The target is a DUF2007 domain-containing protein from Caulobacter.

Target sequence: MVPTAAETEVRLAGPEEADRFSRFLQGFLSANGFPFVIVHDTPEFLGQLRRVVFEDVCLSRKFASEWVNQRGTAGTA

Starting minibinder sequence: GLRIRILQPASPATRRRVIREVKRRLRNYRGYLRARPGRRYVYHAIPDPNAPSGRRLYVAEVEVSPDFEADLNQ

Folding the sequences together gives this model.
């Protein structure tokens, strides 16, 4: 049974964030040797929830960290 | 059922290879697929000597409905 710990949830607020997610994901895959990944896209109340599942927990954690960092580019101050 | 559609242009042989490999990989995700029915996008790369990295990325749209496990075992 595959553990769910390899899953990351990403909330997207609109089409601009969806485009950013798509570009970020493609760059991440290219930079990390094209790992296998599943993206489940569900609508929800205030946007879209995407669940991103990698085969490796370390990749999942790396993806989540890098996505948060790119959204919080003003993490100084 | 389990429906898999390759979203990029590909030869029939390539489509069959990607679908087969995606199905094989998805067998490790039965619990995930059962708990979250609906449409998914699977990113999978296969070797391609014509690609700059030696690999070509394919995106497969995977739709899951009841009884999908029979399709996974084919």
């Amino acid at each position: 049974m595959v553990p769910t710990a390899a899953e990351t949830e990403v909330r997207l607020a609109g089409p601009e964030e969806a485009d950013r997610f798509s570009r970020f994901l493609q760059g991440f895959l290219s930079a990390n040797g094209f790992p296998f990944v599943i993206v489940h896209d569900t609508p929800e109340f205030l946007g879209q929830l995407r669940r991103v599942v990698f085969e490796d927990v370390c990749l999942s954690r790396k993806f989540a960290s890098e996505w948060v960092n790119q959204r919080g580019t003003a993490g100084t101050a | 059922g389990l429906r898999i559609r390759i979203l990029q242009p590909a030869s029939p042989a390539t489509r069959r290879r990607v679908i087969r490999e995606v199905k094989r990989r998805l067998r490790n995700y039965r619990g995930y697929l059962r708990a979250r029915p609906g449409r998914r996008y699977v990113y999978h790369a296969i070797p391609d000597p014509n690609a700059p990295s030696g690999r070509r990325l394919y995106v497969a749209e995977v739709e899951v409905s009841p009884d999908f496990e029979a399709d996974l075992n084919q």

All structures and binding outcomes here are computed predictions, and experiments might show something different.

## Candidate 1: Y41E+R55Y

Binder Tyr41 pairs its backbone with target Val39, and binder Arg55 rests on target Phe34. With Y41E+R55Y, the result is a predicted tighter binder than the starting design.

Both new residues keep those contacts, and binder Asn28 gains a backbone hydrogen bond to target Val2. The contacts do not reveal which edit helps. Both are carried into the template, the best design so far, on which further edits are made.

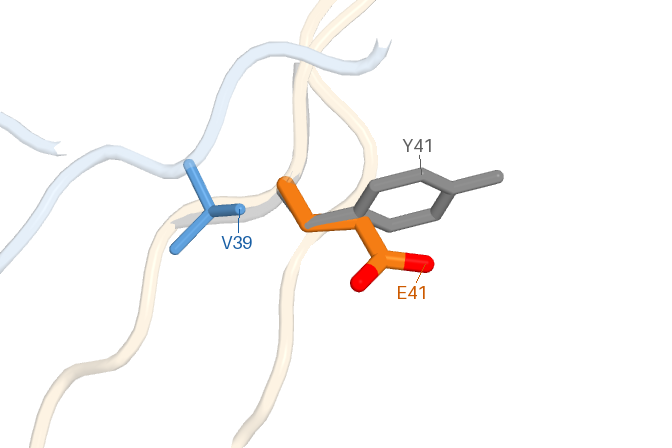
Y41E beside target Val39, with the old side chain gray, the new one orange and the target blue. In every panel, a dashed line is a polar contact in that particular model; a bond that most other predictions lack is treated as absent in the text.

## Candidate 2: R25G+R36N+E41Q

Binder Arg25 lies against target Phe36 and forms a salt bridge with target Glu55. Binder Arg36 bridges to target Glu7, while binder Glu41 pairs with target Val39. Judged against the template, R25G+R36N+E41Q confers greatly diminished predicted binding.

Gln41 keeps the backbone pairing and Asn36 hydrogen-bonds to target Arg51, but Gly25 hardly reaches the target. Losing both salt bridges probably hurts, and glycine may also destabilize the binder's first helix.

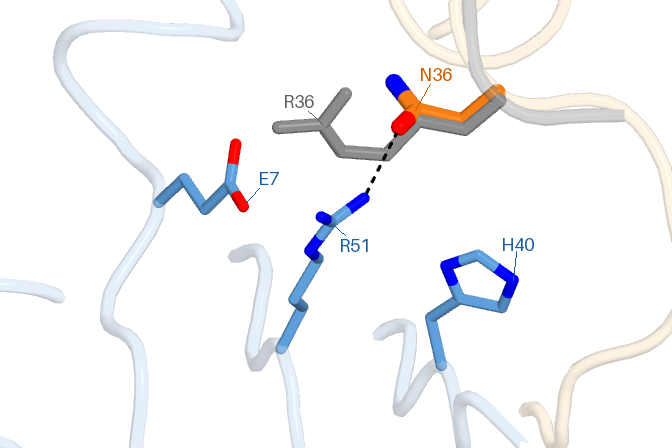
R36N with target Glu7, His40 and Arg51.

## Candidate 3: Y29I+E41V

Binder Tyr29 nestles among target Val2, Phe36, Ile38, Val53 and Glu55, hydrogen-bonding to the backbone of the last. Binder Glu41 pairs with target Val39. For Y29I+E41V, binding is expected to decrease relative to the template.

Val41 preserves the pairing, but Ile29 reaches only target Ile38. A short, branched side chain seems unable to span the patch that the aromatic ring covers.

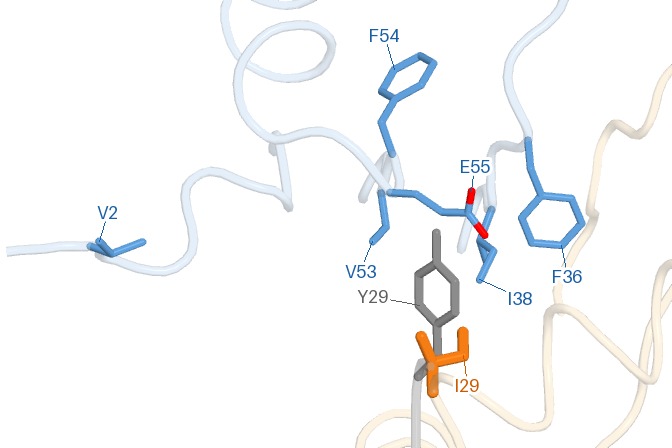
Y29I among target Val2, Phe36, Ile38, Val53 and Glu55.

## Candidate 4: R36N+E41Y

Binder Arg36 sits in a loop, near both target Glu7 and the like-charged target Arg51, and binder Glu41 lies along target Val39. The predicted outcome for R36N+E41Y, compared with the template, is a loss.

Tyr41 keeps the backbone bond, and Asn36 hydrogen-bonds to target Arg51. That new bond may not repay the lost salt bridge, although undoing the earlier edit at position 41 could contribute.

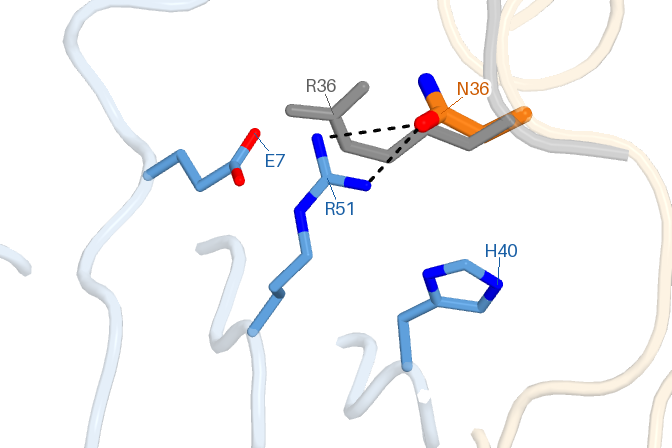
R36N near target Glu7, His40 and Arg51.

## Candidate 5: R25L+Y29E

Binder Arg25 and Tyr29, a helical turn apart, both touch target Phe36 and Glu55. Once R25L+Y29E is introduced, the binder is predicted to become much weaker.

Leu25 meets target Phe36, Ile38 and Glu55 but cannot form a salt bridge, and Glu29 retains only target Ile38. Binder Arg36 also loses its bridge to target Glu7. A carboxylate is probably a poor match for a hydrophobic patch with an acidic edge.

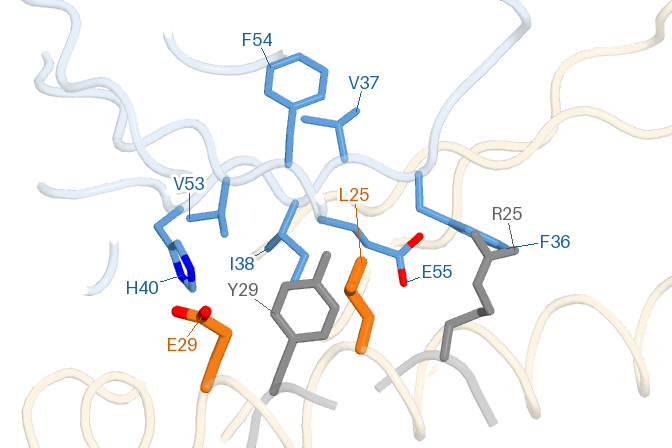
R25L+Y29E with target Phe36, Ile38, Val53 and Glu55.

## Candidate 6: Y55P+V64A

In the binder's third strand, Tyr55 leans on target Phe34, while Val64 makes no lasting contact across the interface. The candidate is Y55P+V64A, and it is modelled as a looser binder than the template.

Pro55 still touches target Phe34, but binder Ser53 no longer does. Proline may distort the strand, and Ala64, still away from the target, may support the fold less well.

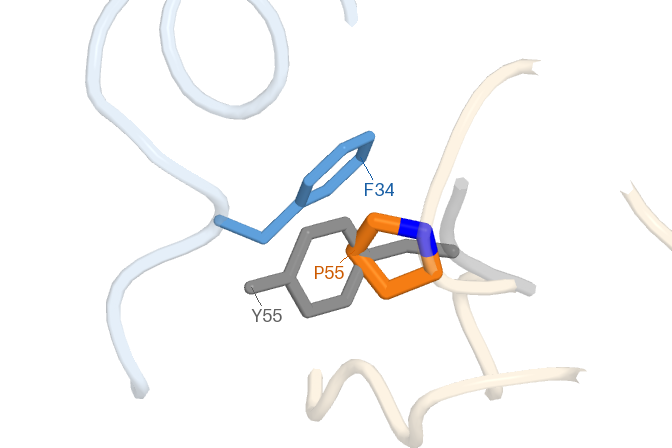
Y55P beside target Phe34.

## Candidate 7: L26F+A45L+Y55I

Binder Leu26 contacts target Phe36 and Ile38, while binder Ala45 and Tyr55 share target Phe34. Judged against the template, L26F+A45L+Y55I reduces predicted binding.

Phe26 keeps the same partners, but binder Leu45, Ile55 and Ser53 all lose hold of target Phe34. Uncovering that ring is a plausible cause, though no single edit can be blamed.

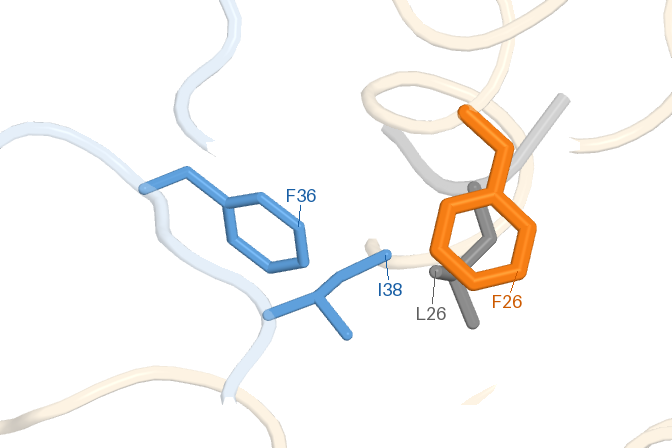
L26F with target Phe36 and Ile38.

## Candidate 8: R25V+P37T

Binder Arg25 engages target Phe36 and Glu55, and binder Pro37 only grazes target His40. With R25V+P37T, binding is expected to fall below that of the template.

Val25 keeps target Phe36 but gives up the salt bridge, and Thr37 finds no stable partner. Binder Tyr29 also loses packing against target Val2 and Glu55. The missing charge and valine's modest helix propensity could both matter.

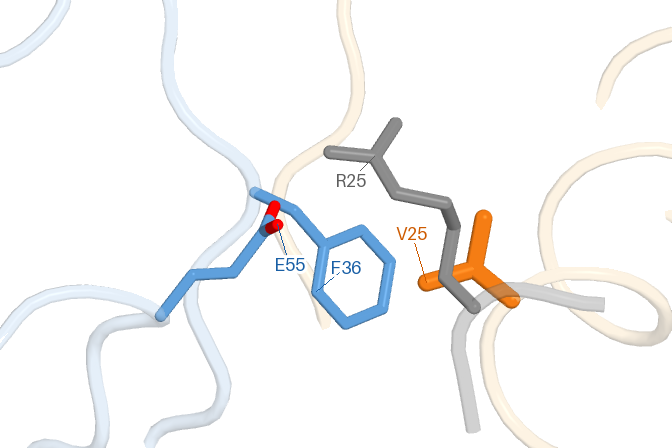
R25V with target Phe36 and Glu55.

## Candidate 9: A13S+N28S+E41Y

Binder Ala13 lies outside the interface, while binder Asn28 and Glu41 make backbone hydrogen bonds to target Val2 and Val39, respectively. The computed result for A13S+N28S+E41Y is a loss of binding against the template.

Tyr41 adds contact with target Asp41, but neither serine engages the target, and binder Tyr29 parts from target Val2. The two serines may weaken the helix that presents Tyr29.

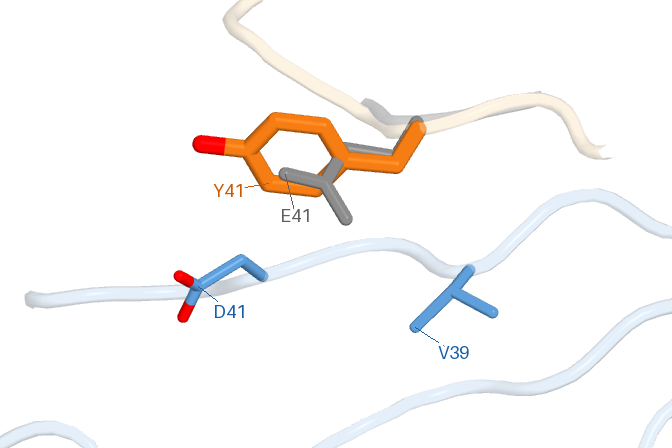
E41Y beside target Val39 and Asp41.

## Candidate 10: V22E+P37A

Binder Val22 and Pro37 merely brush target Phe36 and His40, respectively. Once V22E+P37A is introduced, predicted binding becomes far weaker.

Ala37 makes a backbone hydrogen bond to target His40, but Glu22 has no steady partner, and binder Val42 loses target Ile38. These shifts hardly explain so large a drop. Perhaps Val22 belongs to the binder's hydrophobic core, where a charge would be costly.

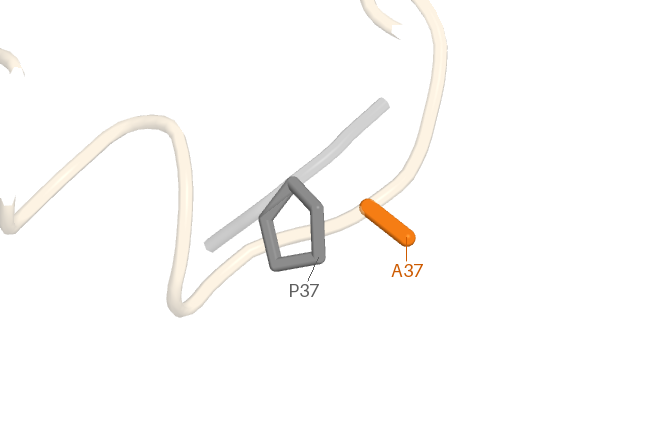
P37A, with no target residue near enough to be drawn.

## Candidate 11: R40Y+S53A+Y55R

Binder Arg40 lies across target Ile38 and His40, while binder Ser53 and Tyr55 touch target Phe34. Evaluating R40Y+S53A+Y55R gives a binder predicted to be far tighter than the template.

Tyr40 covers target Ile38, Val39 and His40. Arg55 stays on target Phe34, which Ala53 only skims. Binder Arg39 gains a backbone pairing with target Asp41, and binder Tyr29 a hydrogen bond to the backbone of target Val53. The new ring may seat the paired strands better, though its effect is not isolated. This becomes the template, with Glu41 retained and position 55 back to arginine.

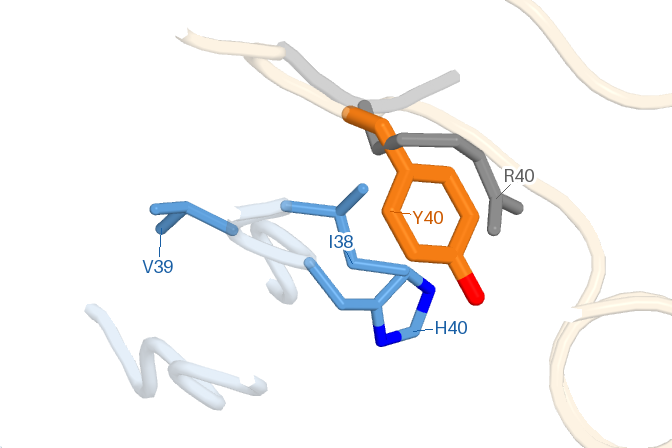
R40Y with target Ile38, Val39 and His40.

## Candidate 12: L26M+Y29V+Y40L

Binder Leu26 touches target Phe36, binder Tyr29 fills the patch around target Val53, and binder Tyr40 spans target Ile38 to His40. Judged against the new template, L26M+Y29V+Y40L sharply diminishes predicted binding.

Met26 keeps its partner, but Val29 reaches only target Ala5 and Ile38, and Leu40 loses target Val39. Hydrophobicity alone appears insufficient to replace the two broad tyrosine rings.

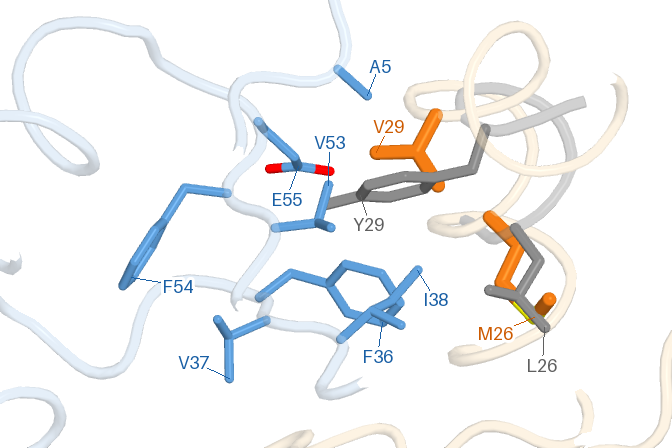
L26M+Y29V with target Ala5, Phe36, Ile38, Val53 and Glu55.

## Candidate 13: N28D+V42I

Binder Asn28 bonds to the backbone of target Val2, and binder Val42 sits against target Phe36 and Ile38. For N28D+V42I, binding is expected to decrease relative to the template.

Asp28 pairs with target Met1 instead, and Ile42 keeps both neighbors. Binder Tyr29, however, loses target Val53 and its hydrogen bond to target Glu55. Extra bulk at position 42 or the new charge at 28 may displace it.

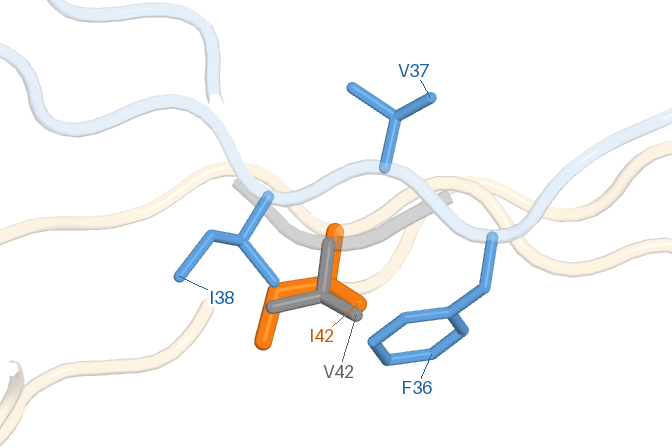
V42I with target Phe36, Val37 and Ile38.

## Candidate 14: R36E+L57I

Binder Arg36 bridges to target Glu7 and touches target His40 and Arg51, while binder Leu57 contacts target Leu29 and Phe34. The predicted outcome for R36E+L57I, set against the template, is a loss.

Ile57 keeps its partners and adds target Gln26, whereas Glu36 retains only target His40. Charge reversal near target Glu7 is the likelier cause, and the nearby target Arg51 supplies no replacement salt bridge.

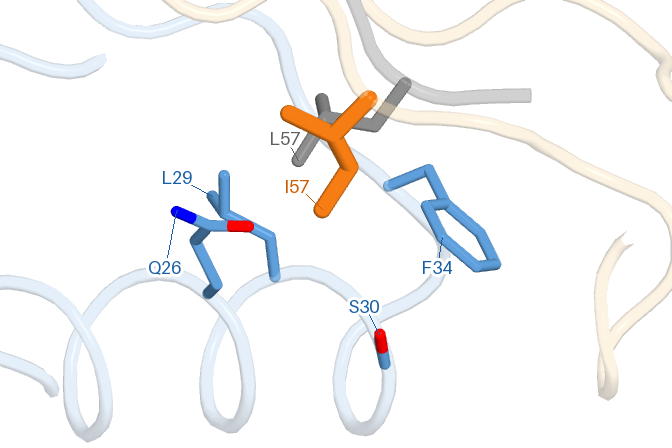
L57I with target Gln26, Leu29, Ser30 and Phe34.

## Candidate 15: N28E+E41Y+E69D

Binder Asn28 and Glu41 hold target Val2 and Val39 through their backbones, and binder Glu69 is off the interface. Once N28E+E41Y+E69D is introduced, predicted binding is neither appreciably tighter nor weaker, so the template stays.

Tyr41 adds contact with target Asp41, Glu28 scarcely meets target Met1 and Val2, and Asp69 remains unengaged. Binder Tyr29 loses target Val53 and its hydrogen bond to target Glu55. Gains may offset losses, or these particular contacts may count for little.

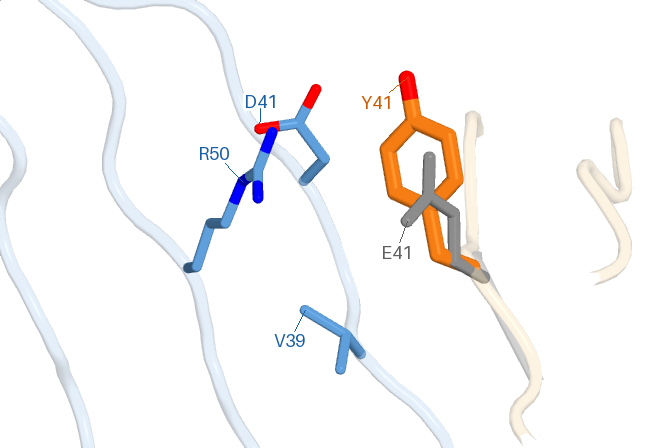
E41Y with target Val39, Asp41 and Arg50.

## Candidate 16: R36F+A45L

Binder Arg36 pairs its charge with target Glu7, and binder Ala45 abuts target Phe34. The candidate is R36F+A45L, and it is predicted to bind more loosely than the template.

Phe36 of the binder rests on target His40 and Arg51 but forms no salt bridge. Leu45 touches target Phe34 while binder Arg55 loses it. Along with earlier candidates, this suggests that position 36 benefits from positive charge and position 45 has little spare room.

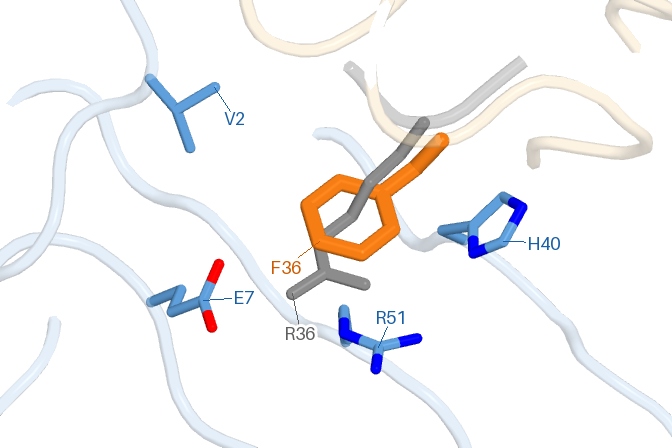
R36F with target Val2, Glu7, His40 and Arg51.

## Candidate 17: R39E+Y40M

Binder Arg39 holds target Asp41 by both a backbone hydrogen bond and a salt bridge, and binder Tyr40 covers target Ile38 to His40. Judged against the template, R39E+Y40M confers much poorer predicted binding.

Glu39 loses both bonds, Met40 no longer reaches target Val39, and binder Tyr29 loses its hydrogen bonds to the target. Repulsion from target Asp41, together with removal of the ring, probably frays this end of the strand pairing.

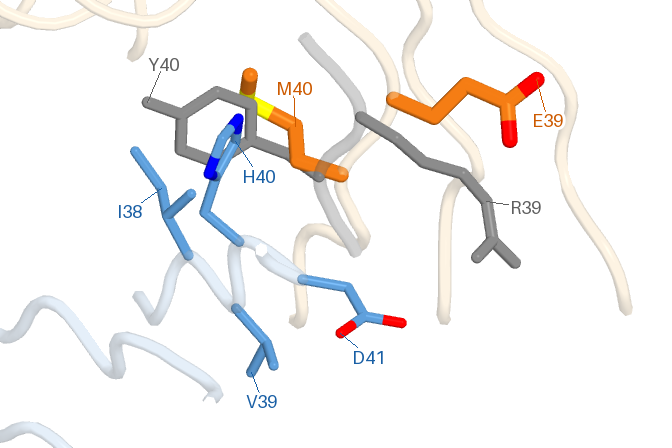
R39E+Y40M along target Ile38, Val39, His40 and Asp41.

## Candidate 18: L33K+H44Y

Binder Leu33 makes only glancing contact with target Ile38, and binder His44 leans on target Phe36. With L33K+H44Y, binding is expected to drop steeply relative to the template.

Tyr44 keeps target Phe36 and Lys33 has no lasting partner, but binder Asn28 loses target Val2, and binder Tyr29 loses target Val2 and Phe36. A partly buried lysine or the larger ring at position 44 may shift the first helix.

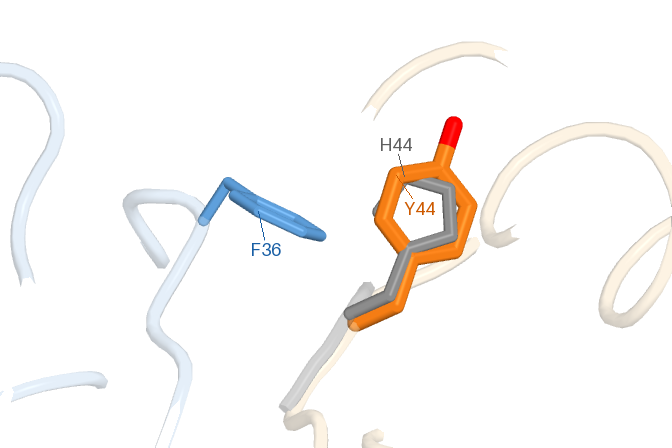
H44Y beside target Phe36.

## The resulting design

The best design overall is candidate 11, predicted to bind far better than the starting design, from which it differs by R40Y+Y41E+S53A.

Final sequence: GLRIRILQPASPATRRRVIREVKRRLRNYRGYLRARPGRYEVYHAIPDPNAPAGRRLYVAEVEVSPDFEADLNQ

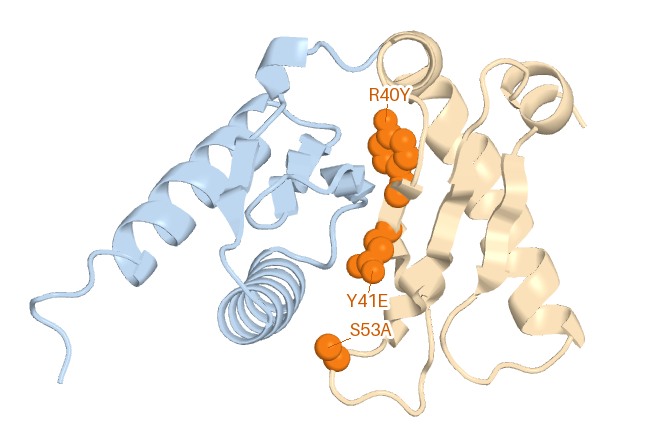
The final complex, with the target pale blue, the binder pale orange and side chains that differ from the start as orange spheres.

The predictions favor a binder strand that pairs with the target's, joining binder Arg39, Glu41 and Tyr43 to target Asp41, Val39 and Val37. Position 41 keeps its backbone bond with every side chain tried. The favored design places tyrosines at binder positions 29 and 40 over the surface around target Ile38, with binder Val42 alongside. Arginines at binder positions 25, 36 and 39 complement target Glu55, Glu7 and Asp41, while a small Ala45 joins binder Arg55 and Leu57 around target Phe34.

Because the edits come in groups, these preferences are inferences. The predictions favor keeping those rings and positive charges, and avoiding charge at binder Val22 and Leu33, bulk at position 45, and glycine or proline substitutions in the helix and strands that hold the interface in place.